User: A tyrosine on one strand of a Streptococcus transcobalamin-like C-terminal domain-containing protein lies beneath a 65-residue minibinder. How does the binder sit around it?

Target: MKKMLKPVILASSLFLLAACAKDDANKKPEADEVKVTVSVKPEGEKADKKEVIVDQDDSVLEALDEAFDVEDDNGFVTEIEGHKQDPAKNLYWMYKVNGKMANKGAEENIVKDGDKIEFYQEVSN

Starting binder: MEEIEKRMPDIKRRIREKFPDPEEARHNANAVPPMVNYYGLEAILKLSNEEIVERLVKFVEAMNQ

Modelled complex:
């Protein structure tokens, strides 16, 4: 009896896909990404701090939302991690970048690598 | 924010003129820092004190809706 089988030679593309899929959870930022620190301090509670990796063109608001559960109204943060503002008491979410009052609203302020972003809930007196 | 703090006495005077009730005037004056944080310090510094008070009234109204 004869046979007319020939081997198949198409295996290289699968190895490339497997290599790309092994990127891990504790990676360093890539060239178009930045790493920032975001802290959140609700009124009367301890601050919670996280590091996040975001795109270099992401806003402070996007970095906050990557790290925590956020509600906003047209870019104005109204609630973080279940802690709502209370306008009747002048209780609002405020923020600083690198220890300084922000020059722009959170949706318009683009993050920079190494930024320390602090959101805090404060009664304005 | 230091620039706004220097301007606050005149801003507060203008607020008291617009809101004769002292409690209402205080409530509006206390909303200046969150308003500045919302709009951005750069945008607010370009305004006159009169314009800041006008913007403040609109901010407070929007937040109470």
């Amino acid at each position: 009896m004869k046979k007319m089988l020939k081997p198949v030679i198409l295996a290289s593309s699968l190895f490339l896909l497997a290599a790309c899929a092994k990127d891990d959870a504790n990676k360093k930022p890539e060239a178009d990404e930045v790493k920032v620190t975001v802290s959140v301090k609700p009124e009367g509670e301890k601050a919670d701090k996280k590091e996040v990796i975001v795109d270099q063109d992401d806003s402070v608001l996007e970095a906050l939302d990557e790290a925590f559960d956020v509600e906003d109204d047209n870019g104005f943060v109204t609630e973080i991690e279940g802690h709502k503002q209370d306008p009747a008491k002048n209780l609002y979410w405020m923020y600083k970048v690198n220890g300084k009052m922000a020059n722009k609203g959170a949706e318009e302020n683009i993050v920079k690598d190494g930024d320390k972003i602090e959101f805090y809930q404060e009664v304005s007196n | 924010m230091e620039e706004i703090e220097k301007r606050m006495p005149d801003i507060k005077r203008r607020i008291r003129e617009k809101f004769p009730d002292p409690e209402e005037a205080r409530h509006n004056a206390n909303a200046v820092p969150p308003m500045v944080n919302y709009y951005g310090l750069e945008a607010i510094l370009k305004l006159s004190n009169e314009e800041i008070v006008e913007r403040l009234v609109k901010f407070v109204e929007a937040m109470n809706q």

Reply: The structures here are predictions, and every outcome is computed from their interfaces rather than measured. That tyrosine, target Tyr92, meets binder Pro34 in helix 2 and Phe59 and Met63 in helix 4. Binder Tyr38, Phe59 and Met63 rest against target Phe76, while binder Leu41 and Glu42 make backbone hydrogen bonds to target Asn103.

User: What do Pro34→Val and Tyr38→Met do in the binder?

Reply: Predicted binding is stronger. Met38 keeps target Phe76 and adds Val77, Met94 and Tyr95, suggesting that a flexible, nonpolar chain reaches where the ring cannot. Val34 keeps target Tyr92 and trades Ser124 for Phe76 and Met94. Neither replacement is isolated, and both enter the parent sequence, on which the next variant builds.

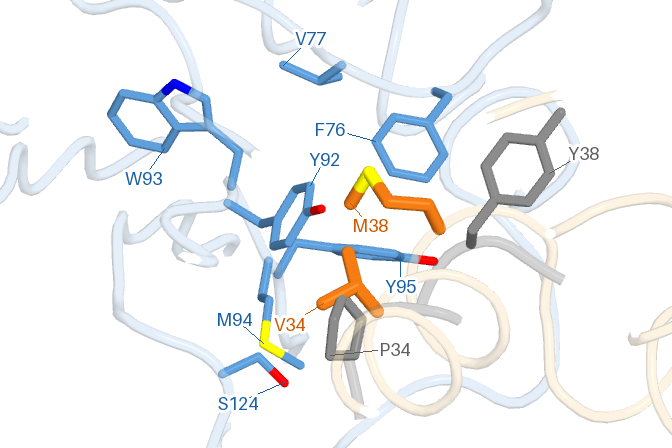
Tyr38→Met and Pro34→Val, with old side chains gray, new ones orange, and target residues including Phe76, Tyr92 and Met94 blue. Each close-up shows one of several predicted models, with close polar atoms joined by dashes; the text counts only contacts that most of the models share.

User: What about Arg26→Lys with Phe59→Trp?

Reply: This variant comes out behind in the prediction. Position 26, in helix 2, has no lasting hold on the target either way. Trp59 keeps target Tyr92 and adds Phe76, so the contacts don't explain the decline.

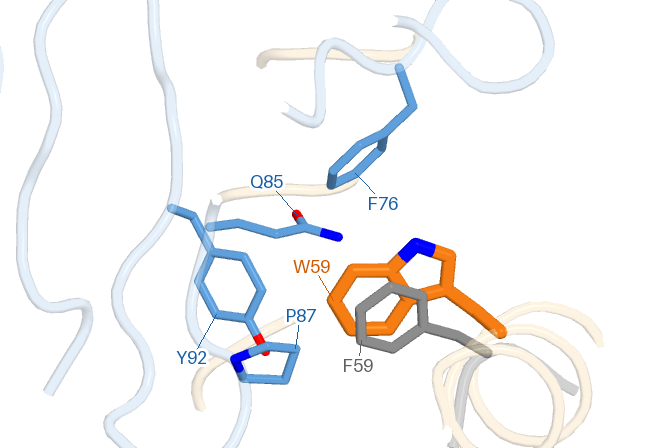
Phe59→Trp beside target Phe76, Pro87 and Tyr92.

User: And Val34→Phe with Phe59→Tyr?

Reply: It is far inferior by the score, and the binder cannot be placed reliably. Both original side chains lie against target Tyr92, so larger ones may crowd that surface.

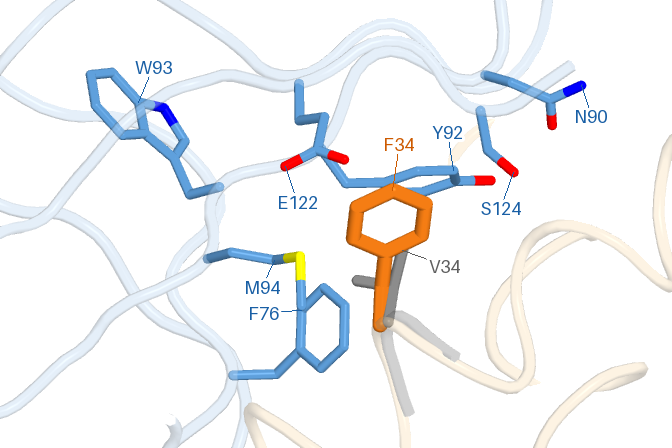
Val34→Phe with target Phe76, Tyr92 and Met94.

User: How do Val34→Pro, Ala43→Val and Phe59→Trp fare?

Reply: Predicted binding is weaker. Pro34 exchanges target Phe76 for Ser124, Val43 in helix 3 only grazes target Glu108, and Trp59 stays on target Tyr92. Binder His27 also loses a backbone hydrogen bond to target Asn90. No single replacement can be blamed.

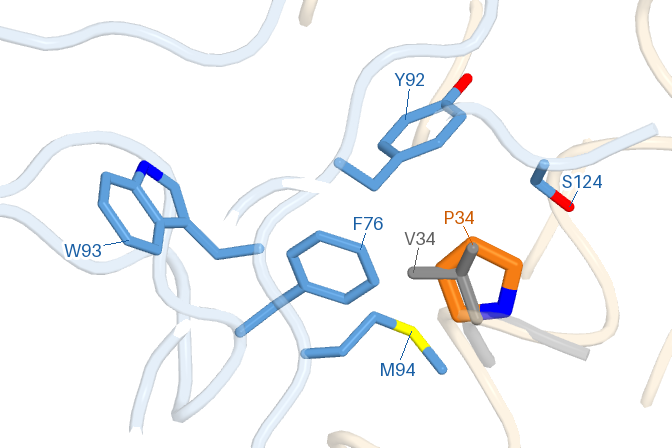
Val34→Pro near target Phe76, Tyr92 and Ser124.

User: What happens with Val34→Glu, Met38→Ile and Phe59→Gln?

Reply: The variant falls far behind in the prediction, with no dependable bound arrangement. The original residues cover a nonpolar patch including target Phe76, Tyr92 and Met94, where burying charged or polar groups is probably costly.

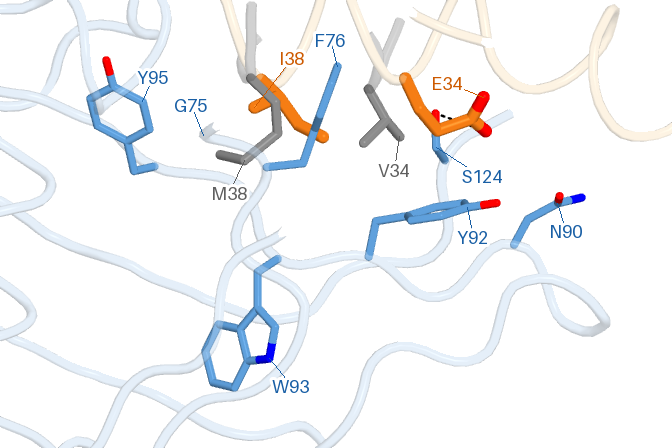
Met38→Ile and Val34→Glu among target Phe76, Tyr92 and Tyr95.

User: And Pro33→Arg, Val34→Pro and Glu42→Asp?

Reply: This combination is superior by the score and becomes the parent sequence. Arg33 leans on target Met94, which Pro33 only brushes, and Pro34 returns to target Tyr92 and Ser124. Asp42, in helix 3, keeps the backbone bond to target Asn103 and packs there instead of on Lys104. Proline at 34 thus appears in both a gain and a loss, leaving its own effect unclear.

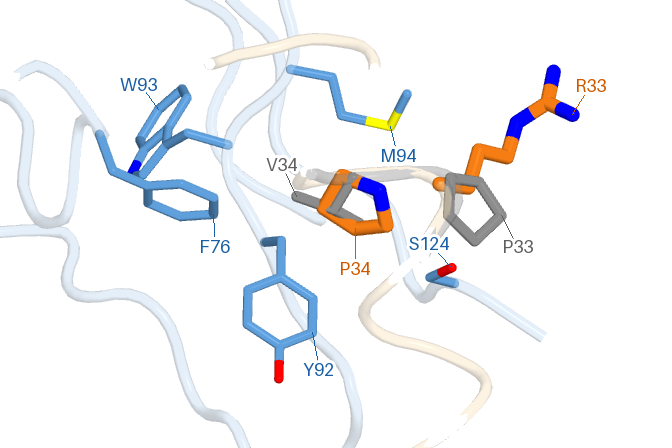
Val34→Pro and Pro33→Arg beside target Tyr92, Met94 and Ser124.

User: What do Asn30→Tyr and Asp42→Phe give?

Reply: Predicted binding is much weaker, and the binder's position is uncertain. In the parent sequence, Asn30 fits against target Ser124 and Asn125, and Asp42 against target Asn103, each with a backbone hydrogen bond. Bulky rings may prevent such close approach to these polar loops.

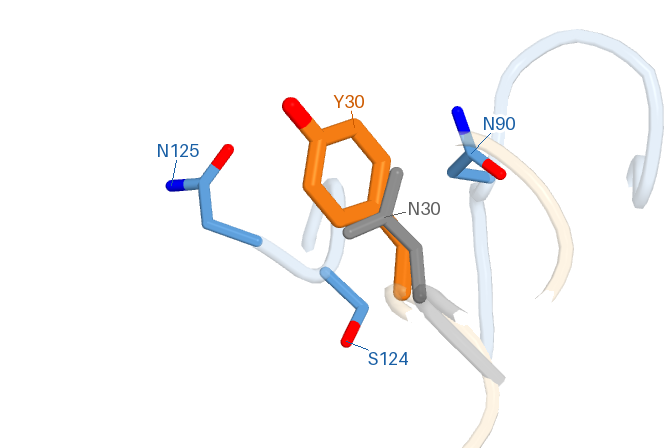
Asn30→Tyr with target Asn90, Ser124 and Asn125.

User: How about Asn37→His with Phe59→Trp?

Reply: By the score it is far inferior, with no trustworthy placement. Asn37, in helix 2, lies on target Met94 and hydrogen-bonds to the backbone of Tyr95. Histidine may not fit that geometry, though the tryptophan could contribute too.

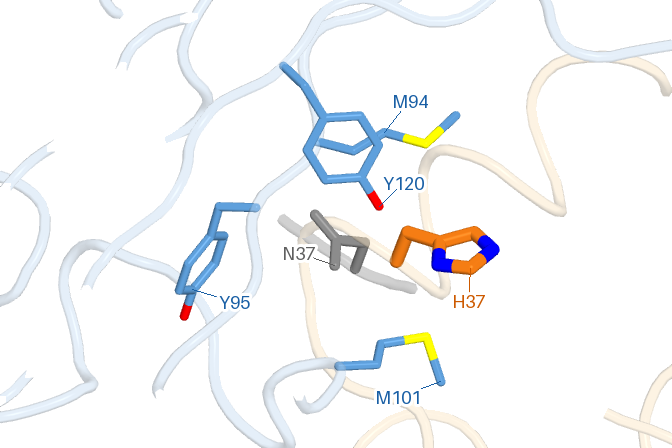
Asn37→His near target Met94, Tyr95 and Met101.

User: What does Tyr39→Leu do alone?

Reply: It comes out behind in the prediction. Both side chains touch target Phe76 from the end of helix 2, so a flat ring may suit that partner better than a branched chain.

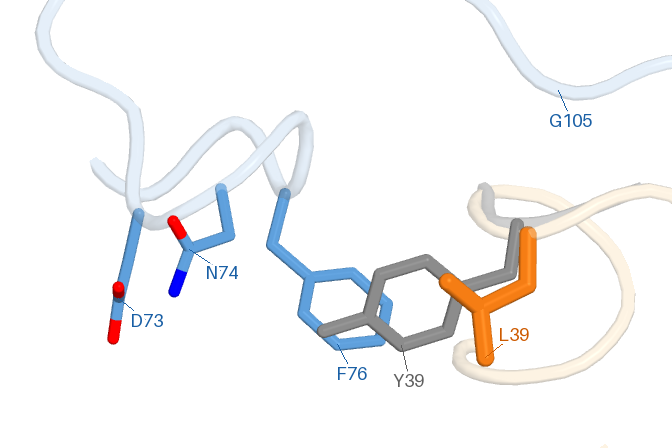
Tyr39→Leu beside target Asp73, Phe76 and Gly105.

User: And Phe59→Trp alone?

Reply: Predicted binding is weaker. Trp59 adds target Phe76 to the existing Tyr92 contact, and binder Pro34 gains target Met94. The tryptophan itself carries a cost here, which the extra contacts neither explain nor offset.

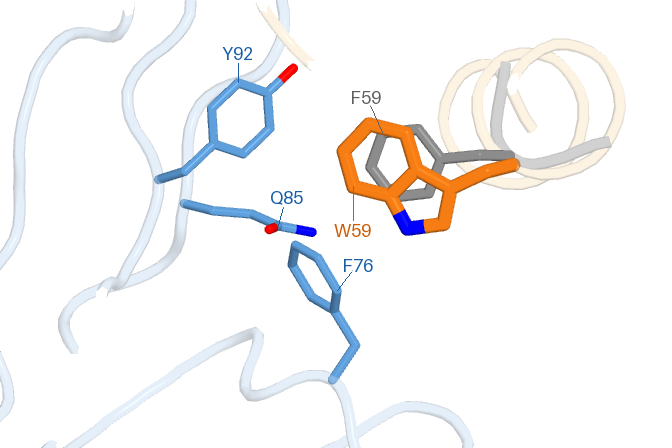
Phe59→Trp with target Phe76, Gln85 and Tyr92.

User: What follows from Gly40→Ser?

Reply: The variant is far inferior by the score. Gly40, in the loop between helices 2 and 3, skims target Asn103, Lys104 and Gly105. Serine gains a hydrogen bond to target Glu108, and its neighbours gain contacts, while binder Met1 leaves target Met101. That hardly accounts for the drop; perhaps the turn needs backbone angles that glycine adopts most easily.

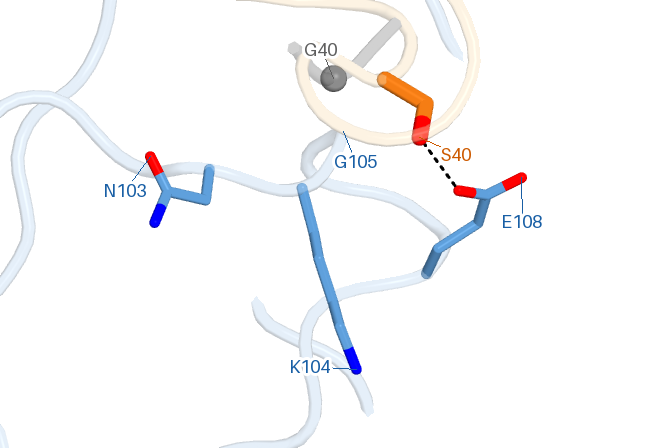
Gly40→Ser near target Asn103, Gly105 and Glu108.

User: What about Arg33→Glu, Met38→Gln and Tyr39→Phe?

Reply: Together they come out far behind in the prediction. Positions 33 and 39 keep their packing partners. Gln38 retains target Phe76 but swaps packing on Val77, Trp93, Met94 and Phe119 for hydrogen bonds to Gln85 and the Val77 and Trp93 backbones. Those bonds may not repay the lost nonpolar burial, though the charge reversal at 33 could also matter.

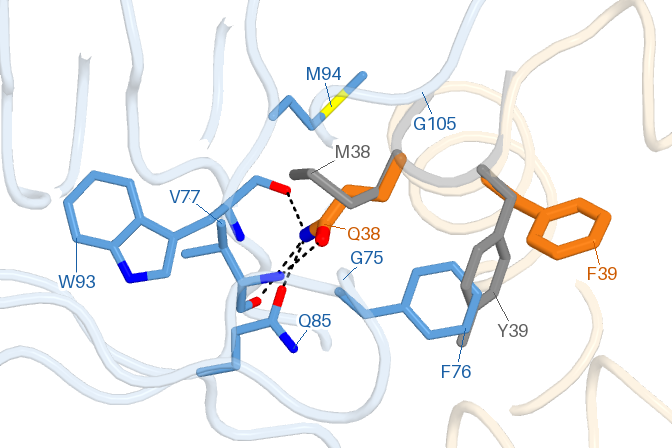
Met38→Gln and Tyr39→Phe among target Phe76, Val77, Gln85 and Trp93.

User: How do Ala62→Glu and Met63→His compare?

Reply: They come out ahead in the prediction, and both join the parent sequence. In helix 4, position 63 trades packing on target Pro87 for a hydrogen bond to Asp73. Ala62 has no steady partner, whereas Glu62 brings a like charge near that aspartate. The new bond, plus added helix 2 packing on target Met94 and Tyr95, may outweigh the repulsion.

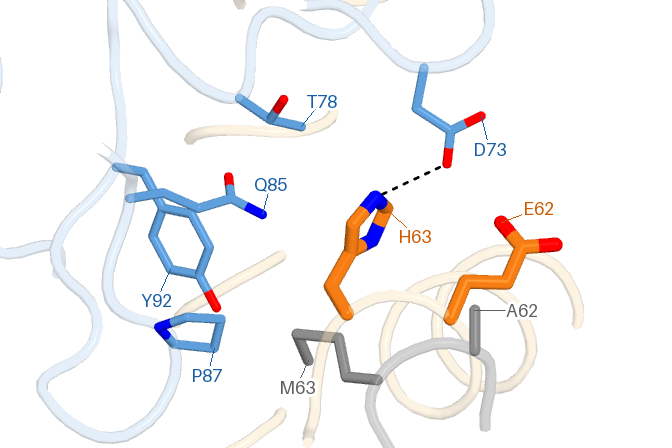
Met63→His and Ala62→Glu beside target Asp73, Thr78 and Pro87.

User: What does Phe59→Trp do in this background?

Reply: It is inferior by the score. The larger ring keeps target Tyr92 but moves from Phe76 to Pro87, and binder His27 loses its backbone bond to target Asn90. Tryptophan may disturb how the helices seat.

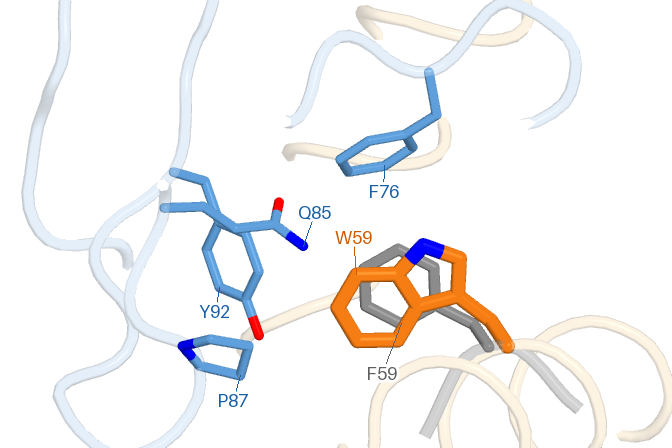
Phe59→Trp near target Phe76, Pro87 and Tyr92.

User: And Ala31→Ile?

Reply: Predicted binding is stronger, so the parent sequence takes on Ile31. This helix 2 position meets target Tyr92 before and after, but isoleucine probably covers the ring more fully. Binder His27 also gains packing against target Asn90.

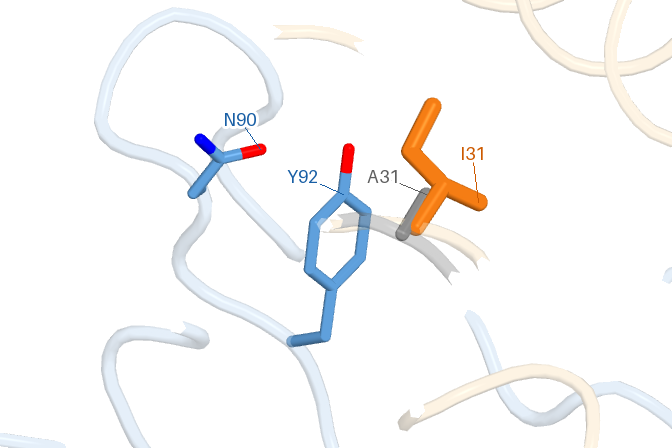
Ala31→Ile with target Asn90 and Tyr92.

User: What comes of His27→Tyr with Asn30→Gly?

Reply: The pair lands far behind in the prediction. Tyr27 keeps a backbone bond to target Asn90 but loses histidine's other bonds to Pro87 and Asn90 and its packing on that loop. Gly30 keeps only the backbone bond to target Ser124. Backbone bonds alone seem insufficient along this polar edge.

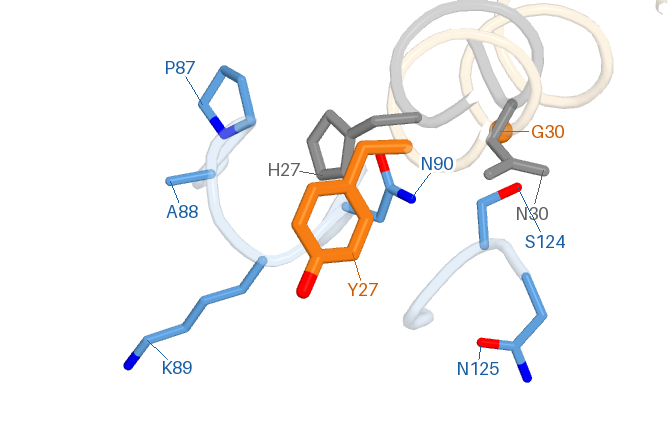
His27→Tyr and Asn30→Gly beside target Pro87, Asn90 and Ser124.

User: How does Tyr39→Phe do by itself?

Reply: It is about level by the score, and the parent sequence keeps Tyr39. Phenylalanine still rests on target Phe76 and adds a backbone bond to Gly105. Given the leucine result, the ring appears to matter more than the hydroxyl.

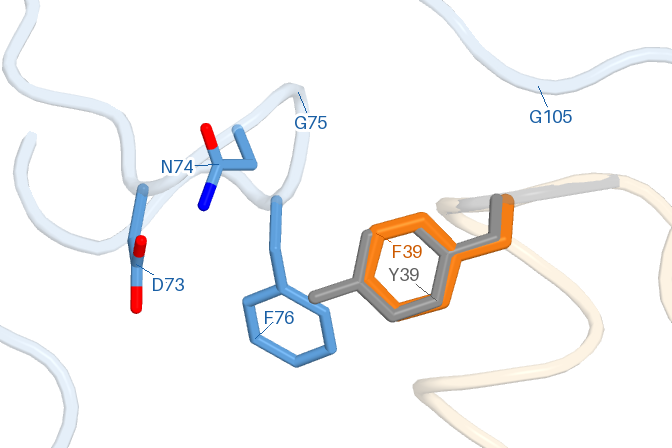
Tyr39→Phe near target Phe76 and Gly105.

User: What about Asn37→Val with Met38→Leu?

Reply: Predicted binding is weaker. Val37 gains target Met101 but cannot form the side-chain bond to Tyr95's backbone. Leu38 holds target Phe76 and Val77 while losing Trp93, Met94, Tyr95 and Phe119, plausibly through shorter reach. Either loss could be responsible.

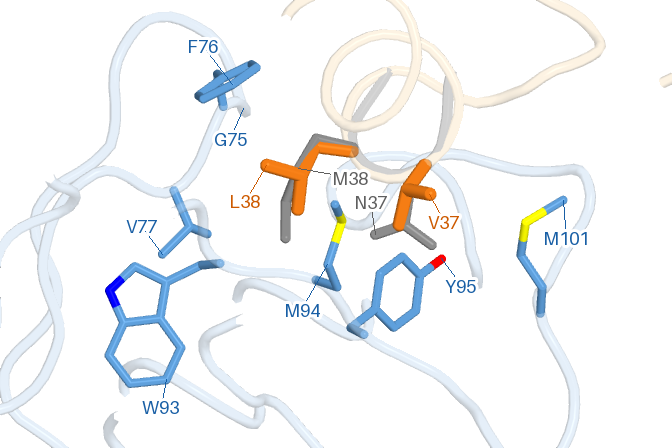
Met38→Leu and Asn37→Val among target Phe76, Trp93, Met94 and Tyr95.

User: And Gly40→Asp with Phe59→Ile?

Reply: This variant is far inferior by the score and has no reliable docking position. Aspartate may strain the turn or repel target Glu108, while isoleucine removes the ring lying against target Phe76 and Tyr92.

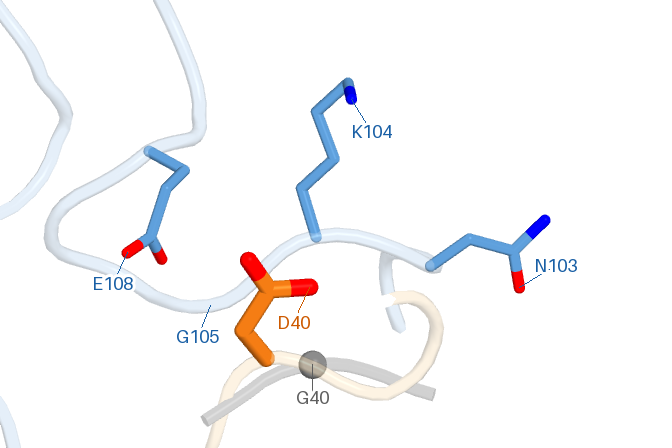
Gly40→Asp, laid onto the parent sequence's pose, with target Asn103, Lys104, Gly105 and Glu108.

User: Which design is best overall?

Reply: The one carrying Ala31→Ile, Pro33→Arg, Tyr38→Met, Glu42→Asp, Ala62→Glu and Met63→His. It comes out far ahead of the start in the prediction, with a confidently modelled interface.

Final binder: MEEIEKRMPDIKRRIREKFPDPEEARHNANIVRPMVNMYGLDAILKLSNEEIVERLVKFVEEHNQ

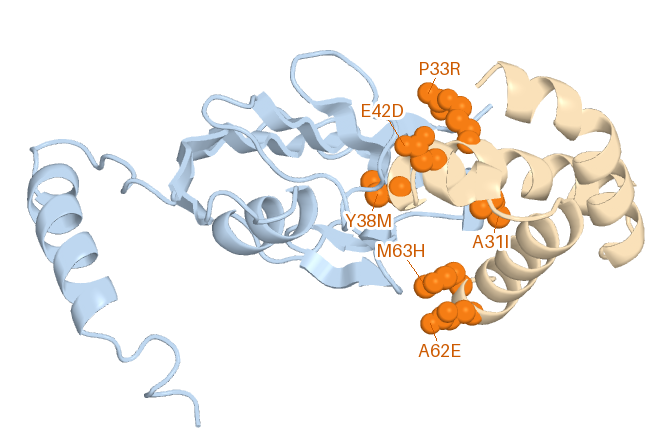
The whole final complex, with the target pale blue, the binder pale orange, and side chains that differ from the start as orange spheres.

User: What does this target want from a binder?

Reply: The predictions favor a nonpolar centre. Binder Met38 reaches among target Phe76, Val77, Trp93 and Phe119, while binder Ile31, Pro34 and Phe59 cover target Tyr92. Position 39 suits an aromatic ring, either tyrosine or phenylalanine.

Around that centre, they favor polar side chains: binder His27 at target Asn90, Asn30 at target Ser124, Asn37 at target Tyr95, Asp42 at target Asn103, His63 at target Asp73, and Arg33 in a salt bridge with target Glu122. These preferences come from combined replacements, so each is less certain.

They also favor keeping Gly40 in the turn and avoiding tryptophan at 59 and leucine at 39. More tentatively, they disfavor bulky or charged residues at 34 and polar or branched ones at 38.